The starting design is a 94-residue minibinder that lays two helices across the strands of the sporulation protein YabP, from Eubacteriales.

Target sequence: MDTKKHTLSMIERKRLVITGVKEVFSFDEEEIELEIFEEGYMFLQGMDLHIVKMNVDTGELVVEGLISEIAYEEITTKKKSSVFGFFNK

Starting design: SEKLKEKIKLLREIYFENKDTLKELAEKAPDGDLGNLIFRILDRHLGNEDVDLEQAERVARGAIKELKRLLLSDEDREEAEEIAERFEKVFRKN

Predicted starting complex, target first:
């Protein structure tokens, strides 16, 4: 049984469809901070970022804007300088 | 530290004074899941007692801006903007 497969589909760094999203922790025009089922944390960096669509049942998130960086952080690498500041315990 | 605690207190006061309004506005968004996500993020960062000021400022700016963008009526967008301006006054305090 597949619970939530994670995929990324991006068009011209302007539209990104993300699946497998477990949680959106925060977002603004420059950064979006997420958790992905079985993949850990994911961070988007960019300009004029906004969320176009969210489906909590399927874990689909659609982001538009100019995407400059997509990065993953393993859960076992939690540190105050990156992840703990994000969660504020 | 003393100024930091005062800012957190003011941000939380604004949030709780406007919580019902923010929830109603979020429910008016055409994409219900997205509206609910925005409200949940606001509540996570401002509704709990363990507030991180840096995250609360970022979330208040970003989440309300996105809510404004999603709302269809000028009246609703103005209401969201009025709340956003109250938060901005706190962000600008020395």
């Amino acid at each position: 049984m597949d619970t939530k497969k994670h995929t990324l589909s991006m068009i011209e760094r302007k539209r990104l469809v993300i699946t497998g999203v477990k949680e959106v922790f925060s977002f603004d025009e420059e950064e979006i901070e997420l958790e992905i089922f079985e993949e850990g944390y994911m961070f988007l960096q960019g300009m004029d970022l906004h969320i176009v669509k969210m489906n909590v049942d399927t874990g689909e998130l659609v982001v538009e804007g100019l995407i400059s960086e997509i990065a993953y952080e393993e859960i076992t690498t939690k540190k105050k300088s990156s992840v703990f500041g994000f969660f504020n315990k | 530290s003393e100024k930091l605690k005062e800012k957190i207190k003011l941000l939380r006061e604004i949030y709780f004074e406007n919580k019902d309004t923010l929830k109603e506005l979020a429910e008016k968004a055409p994409d219900g899941d997205l509206g609910n996500l925005i409200f949940r993020i606001l509540d996570r960062h401002l509704g709990n007692e363990d507030v991180d000021l840096e995250q609360a400022e970022r979330v208040a700016r970003g989440a309300i801006k996105e809510l404004k963008r999603l709302l269809l009526s000028d009246e609703d967008r103005e209401e969201a903007e009025e709340i956003a301006e109250r938060f901005e006054k706190v962000f600008r305090k020395n």

The binder's helix 2 sets Leu34, Leu37, Ile38 and Ile41 against a hydrophobic patch formed by the target's Val24, Phe27, Ile51 and Met54. Helix 3 runs alongside, reaching the target's His50 and acidic Asp28, Glu29 and Glu33. All the structures and binding changes described here come from computer predictions, with nothing measured at the bench.

## Gln55Lys and Glu66Gln

What happens when helix 3 gains a positive charge through Gln55Lys and sheds a negative one through Glu66Gln?

Result: Predicted affinity increases, and this candidate becomes the working design. Gln55 only grazed the target's Ser26 and Glu33, whereas Lys55 forms a salt bridge with Glu33. Gln66 keeps the old packing against Phe27 and His50 and adds a hydrogen bond to the backbone of Ile51. Both replacements plausibly suit an acidic target, but their contributions cannot be separated.

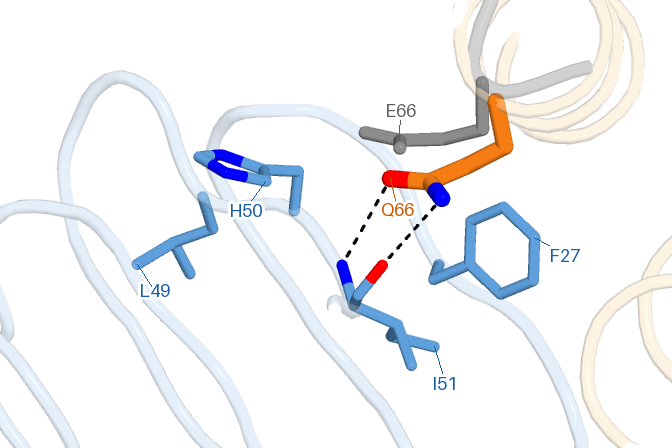
Glu66Gln beside the target's Phe27, His50 and Ile51, with the old side chain gray, the new one orange and target residues blue. Only one of the repeated predictions is pictured each time, with dashes for its possible hydrogen bonds; the discussion ignores those that don't recur across predictions.

## Arg58Glu

How does the binder respond to Arg58Glu, a charge reversal on helix 3?

Result: The modelled interaction gets weaker. Arg58 formed salt bridges with the target's Asp28 and Glu31. Glu58 loses them and puts its negative charge close to Asp28, so attraction probably turns into repulsion.

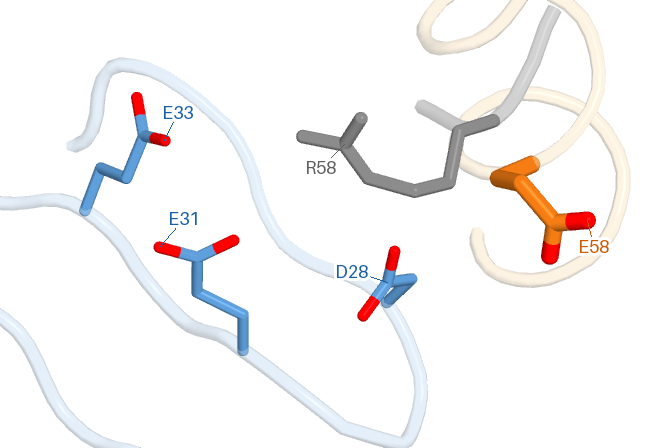
Arg58Glu with the target's Asp28, Glu31 and Glu33.

## Arg69Trp

What does a large aromatic ring do further along helix 3, with Arg69Trp?

Result: Predicted affinity is essentially unchanged, and the working design keeps its arginine. Arg69 both lay against the target's His50 and hydrogen-bonded to it. Trp69 retains only the packing, which suggests the bond is dispensable.

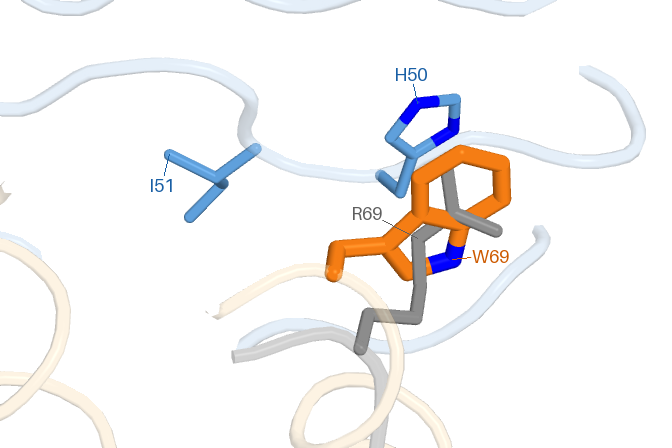
Arg69Trp with the target's His50 and Ile51.

## Val59Tyr and Gly62Ile

What comes of enlarging two helix 3 residues at once, with Val59Tyr and Gly62Ile?

Result: This candidate underperforms badly in silico. Val59 rested on the target's Ser26, and Gly62 just brushed Phe27 and Asp28. The new binder cannot be placed reliably, so its contacts are unknown. Crowding is a reasonable guess, though either replacement could be responsible.

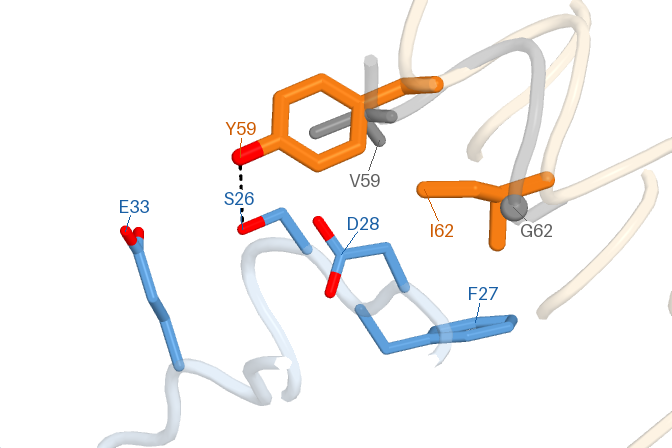
Val59Tyr and Gly62Ile with the target's Ser26, Phe27, Asp28 and Glu33.

## Asp33Phe

How does Asp33Phe, a swap from acidic to aromatic on helix 2, affect the interface?

Result: Predicted affinity decreases sharply. Phe33 lies against the target's Met54, Asn55 and Val56, just as Asp33 did, but its ring cannot reproduce the aspartate's hydrogen bond to the Val56 backbone. That bond appears to be worth more than extra hydrophobic surface.

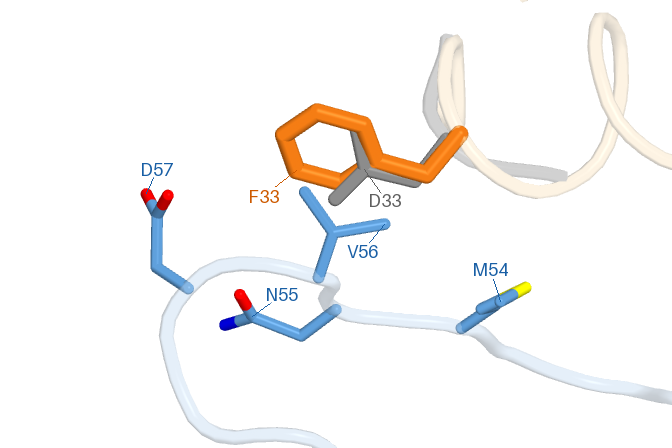
Asp33Phe with the target's Met54, Asn55 and Val56.

## Arg69Ala

What if Arg69Ala trims this long side chain to a methyl group?

Result: The modelled interaction holds about steady, and the replacement is not adopted. Ala69 gives up both the packing and the hydrogen bond with the target's His50, leaving no consistent contact. With arginine, tryptophan and alanine all faring alike, this position seems to contribute little.

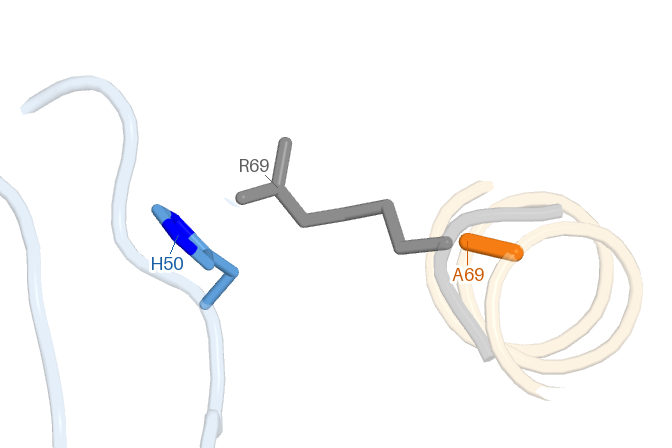
Arg69Ala with the target's His50.

## Ile41Val

What difference does one carbon make, when Ile41Val shortens a side chain on helix 2?

Result: The candidate outperforms the working design in silico and takes its place. Ile41 touched the target's Val24, Phe25 and Phe27, while Val41 touches only Phe27 in this model. Nearby, the binder's Leu37 picks up Met54. A smaller side chain may let the helix settle more comfortably, but the contacts alone do not explain the gain.

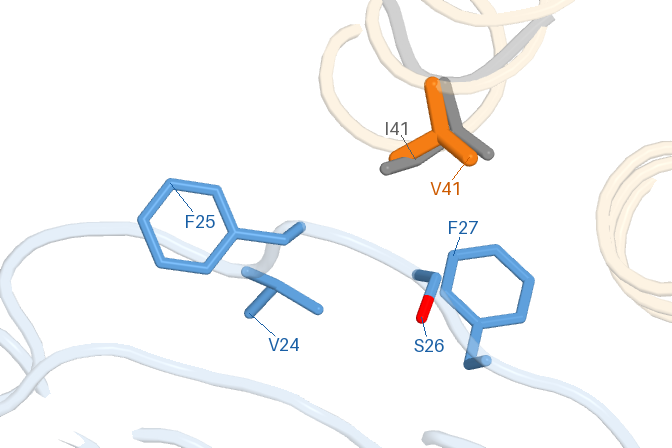
Ile41Val with the target's Val24, Phe25, Ser26 and Phe27, the old binder laid onto the new pose.

## Gln66Lys

What follows when Gln66Lys adds another positive charge to helix 3?

Result: The modelled interaction gets much weaker. Lys66 still hydrogen-bonds to the backbone of the target's Ile51, but loses glutamine's packing against Phe27, His50 and Ile51. Backbone hydrogen bonds from the binder's Asp31 and His45 disappear too. The Ile51 bond alone seems insufficient, and a charge may sit poorly beside these largely nonpolar neighbors.

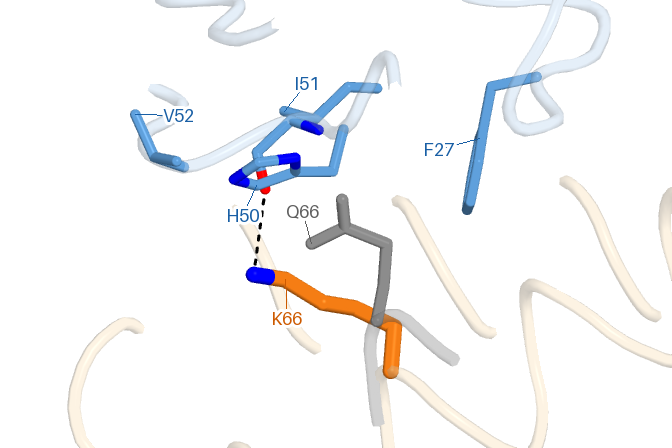
Gln66Lys with the target's Phe27, His50, Ile51 and Val52.

## Asp33Lys

How does position 33 take the opposite charge, with Asp33Lys?

Result: There is a large decrease in predicted affinity. Lys33 still touches the target's Val56, but loses Met54, Asn55 and the hydrogen bond to the Val56 backbone. Aspartate can accept a bond from a backbone NH, while lysine and phenylalanine side chains cannot, which would account for both outcomes.

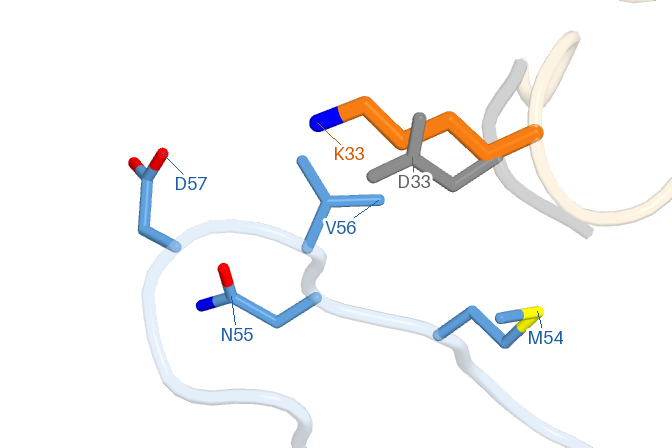
Asp33Lys with the target's Met54, Asn55 and Val56.

## Arg40Lys

Does it matter which basic residue sits at position 40 of helix 2, as tested by Arg40Lys?

Result: The candidate runs level with the working design in silico, so Arg40 stays. Lysine makes the same salt bridge to the target's Glu23, and either positive group appears to serve.

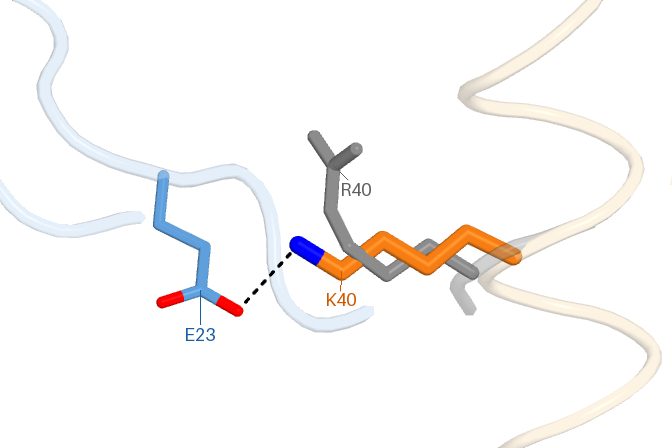
Arg40Lys with the target's Glu23.

## Lys55Arg

What about the reverse exchange on helix 3, Lys55Arg?

Result: Predicted affinity barely moves, and Lys55 is retained. Arg55 preserves the salt bridge with the target's Glu33 and adds a hydrogen bond to Ser26. The extra bond brings no evident benefit, perhaps because water can satisfy a surface serine just as well.

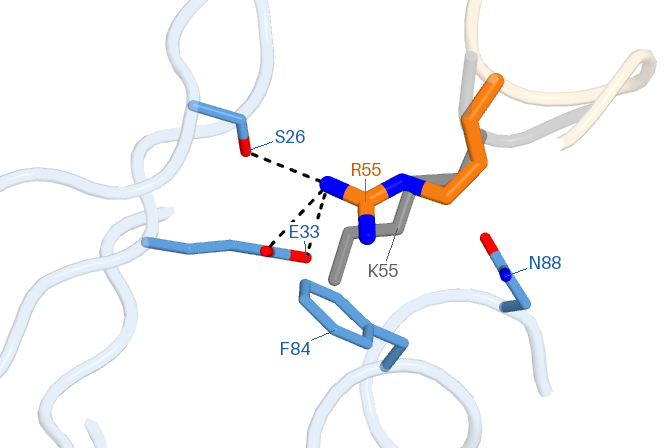
Lys55Arg with the target's Ser26 and Glu33.

## Gly62Ala

What does a single added methyl group do, with Gly62Ala?

Result: The modelled interaction gets stronger, and Ala62 joins the working design. Where glycine hardly reached the target's Phe27 and Asp28, alanine packs against both. The binder's Ile38 also regains contact with Phe27. The methyl probably fills a small gap, and alanine favors a helix more than glycine does. A small gap would also fit the earlier outcome with Ile62, although Tyr59 clouds that comparison.

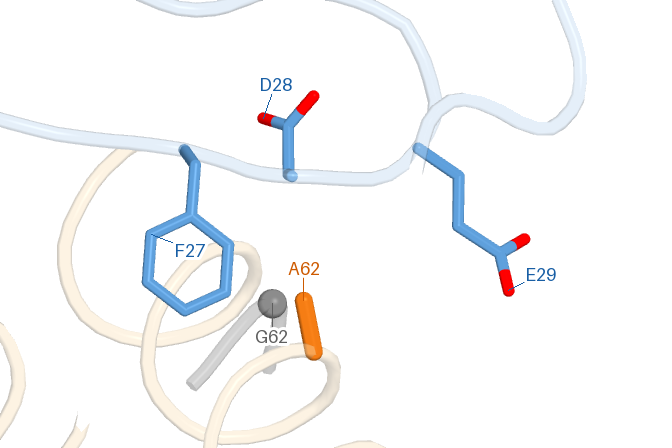
Gly62Ala with the target's Phe27, Asp28 and Glu29.

## Arg58Lys

How does Arg58Lys fare, keeping the charge while changing its shape?

Result: Predicted affinity stays about the same, and Arg58 remains. Lys58 still lies against the target's Asp28, but its salt bridge moves from Asp28 to Glu30. Taken with the glutamate result, this suggests that the sign of the charge matters more than the exact partner.

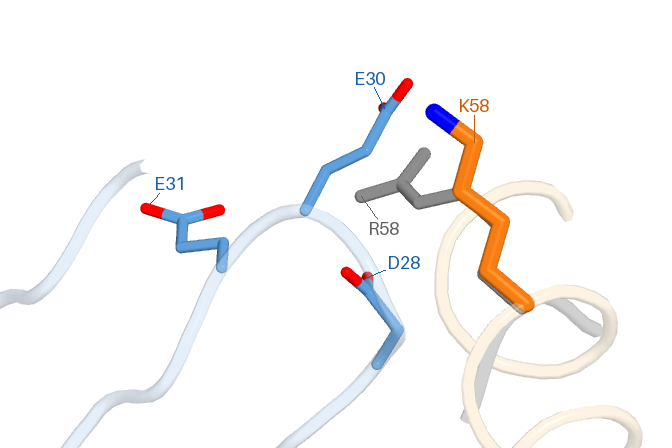
Arg58Lys with the target's Asp28, Glu30 and Glu31.

## Leu34Met and Val59Ile

What is the effect of two conservative hydrophobic replacements, Leu34Met and Val59Ile?

Result: The pair underperforms in silico. Met34 keeps leucine's contacts with the target's Ile51, Val52 and Met54 and also reaches Lys53. Ile59 packs against Ser26, which Val59 only skims in the working design. These added contacts do not explain the decline, and neither replacement can be singled out.

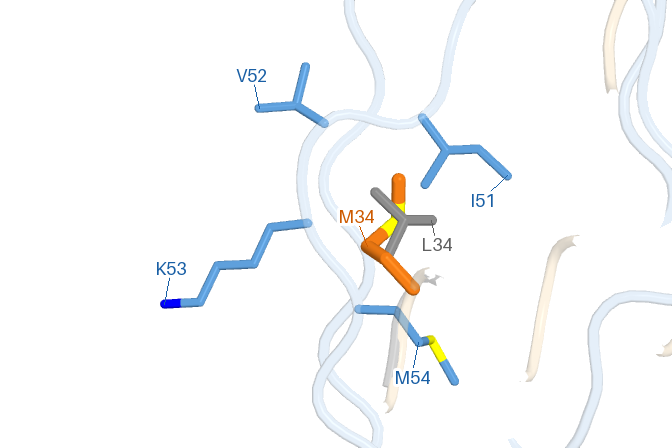
Leu34Met with the target's Ile51, Val52, Lys53 and Met54.

## Gln66Tyr

How does an aromatic side chain behave at position 66, with Gln66Tyr?

Result: Predicted affinity decreases. Tyr66 preserves the packing against the target's Phe27 and His50, but its backbone hydrogen bond goes to Leu49 in place of Ile51. Lysine kept the Ile51 bond without the packing, and tyrosine does the opposite, so glutamine's advantage may lie in providing both.

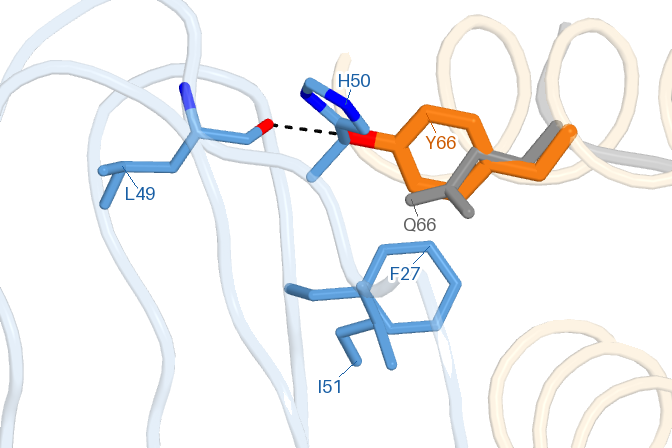
Gln66Tyr with the target's Phe27, Leu49, His50 and Ile51.

## Leu34Phe and Leu37Ile

What happens when Leu34Phe and Leu37Ile reshape the hydrophobic face of helix 2?

Result: The modelled interaction becomes far weaker. Phe34 keeps the target's Ile51 but loses Val52 and Met54. Ile37 keeps Val24 and Met54 but loses Phe27, as does the binder's neighboring Ile38. The patch seems sensitive to shape as well as hydrophobicity, though each replacement's share of the loss is unknown.

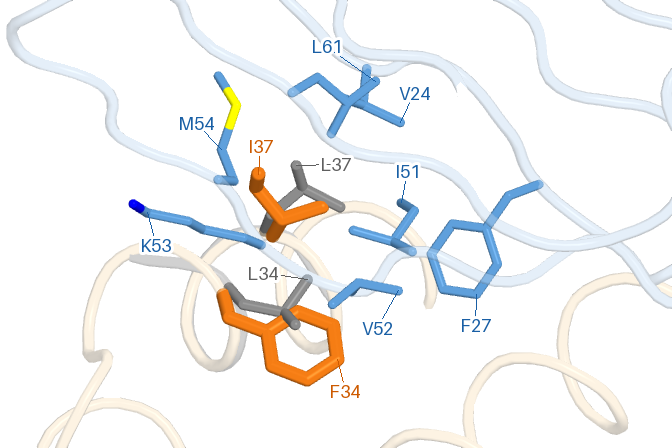
Leu34Phe and Leu37Ile with the target's Val24, Phe27, Ile51, Val52 and Met54.

## Leu22Ile

Does Leu22Ile, over on helix 1, have any bearing on the interface?

Result: Predicted affinity shows no real change, and Leu22 is kept. Neither side chain makes lasting contact with the target, and the binder presumably accommodates either isomer.

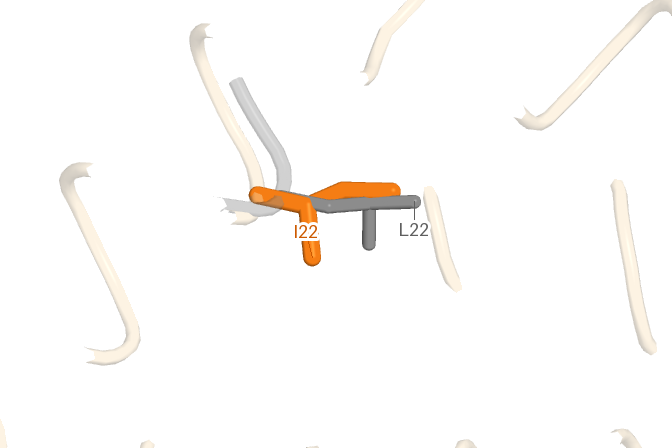
Leu22Ile, with no target residue close enough to be drawn.

## Arg61Val

What does Arg61Val do, removing a charge from helix 3?

Result: The candidate underperforms in silico. Neither Arg61 nor Val61 touches the target consistently, yet the binder's Ala62 loses contact with Phe27, and Lys65 loses its salt bridge to Glu29. The effect is probably indirect: valine is a poorer helix former, and losing a positive charge may reduce attraction to the acidic surface.

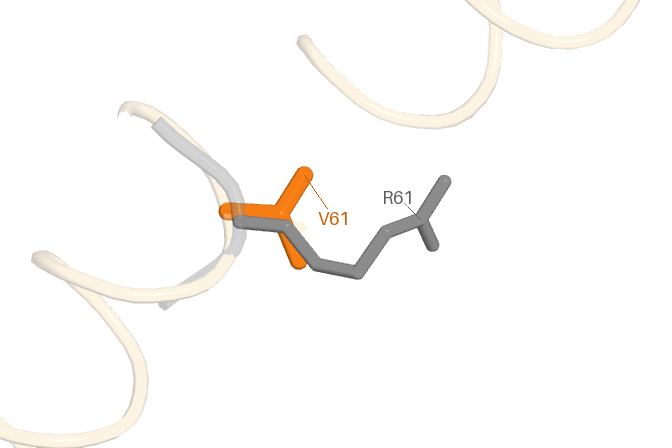
Arg61Val, with no target residue near enough to appear.

## The final design

The best design overall carries Ile41Val, Gln55Lys, Gly62Ala and Glu66Gln. It far outperforms the starting design in silico, and its interface is predicted with confidence.

Final design: SEKLKEKIKLLREIYFENKDTLKELAEKAPDGDLGNLIFRVLDRHLGNEDVDLEKAERVARAAIKQLKRLLLSDEDREEAEEIAERFEKVFRKN

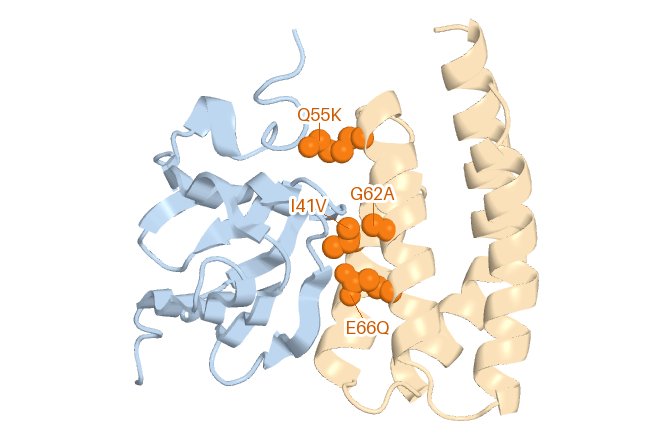
The whole final complex, with the target pale blue, the binder pale orange and the side chains that differ from the start as orange spheres.

## What this target wants

The predictions favor a closely fitted hydrophobic center on the target's Val24, Phe27, Ile51 and Met54. On the binder, that means keeping Leu34, Leu37 and Ile38, with compact valine at 41 and alanine at 62. Paired replacements that add bulk or alter shape at 34, 37, 59 and 62 all lower predicted affinity.

Hydrogen bonds to the target's backbone flank this center. The models prefer the binder's Asp33 for reaching Val56, and Gln66 for bonding to Ile51 while packing against Phe27 and His50. Arg44 and His45 also bond to the backbone around the target's Phe25, though neither is varied here.

Around the rim, the predictions favor positive charges facing the target's acidic residues, with lysine and arginine about equal at binder positions 40, 55 and 58. Position 69 is tolerant, as is the conservative swap at 22. The replacements to avoid, on this computed evidence, are phenylalanine or lysine at 33, glutamate at 58, lysine or tyrosine at 66, and valine at 61, even though that position makes no steady contact with the target.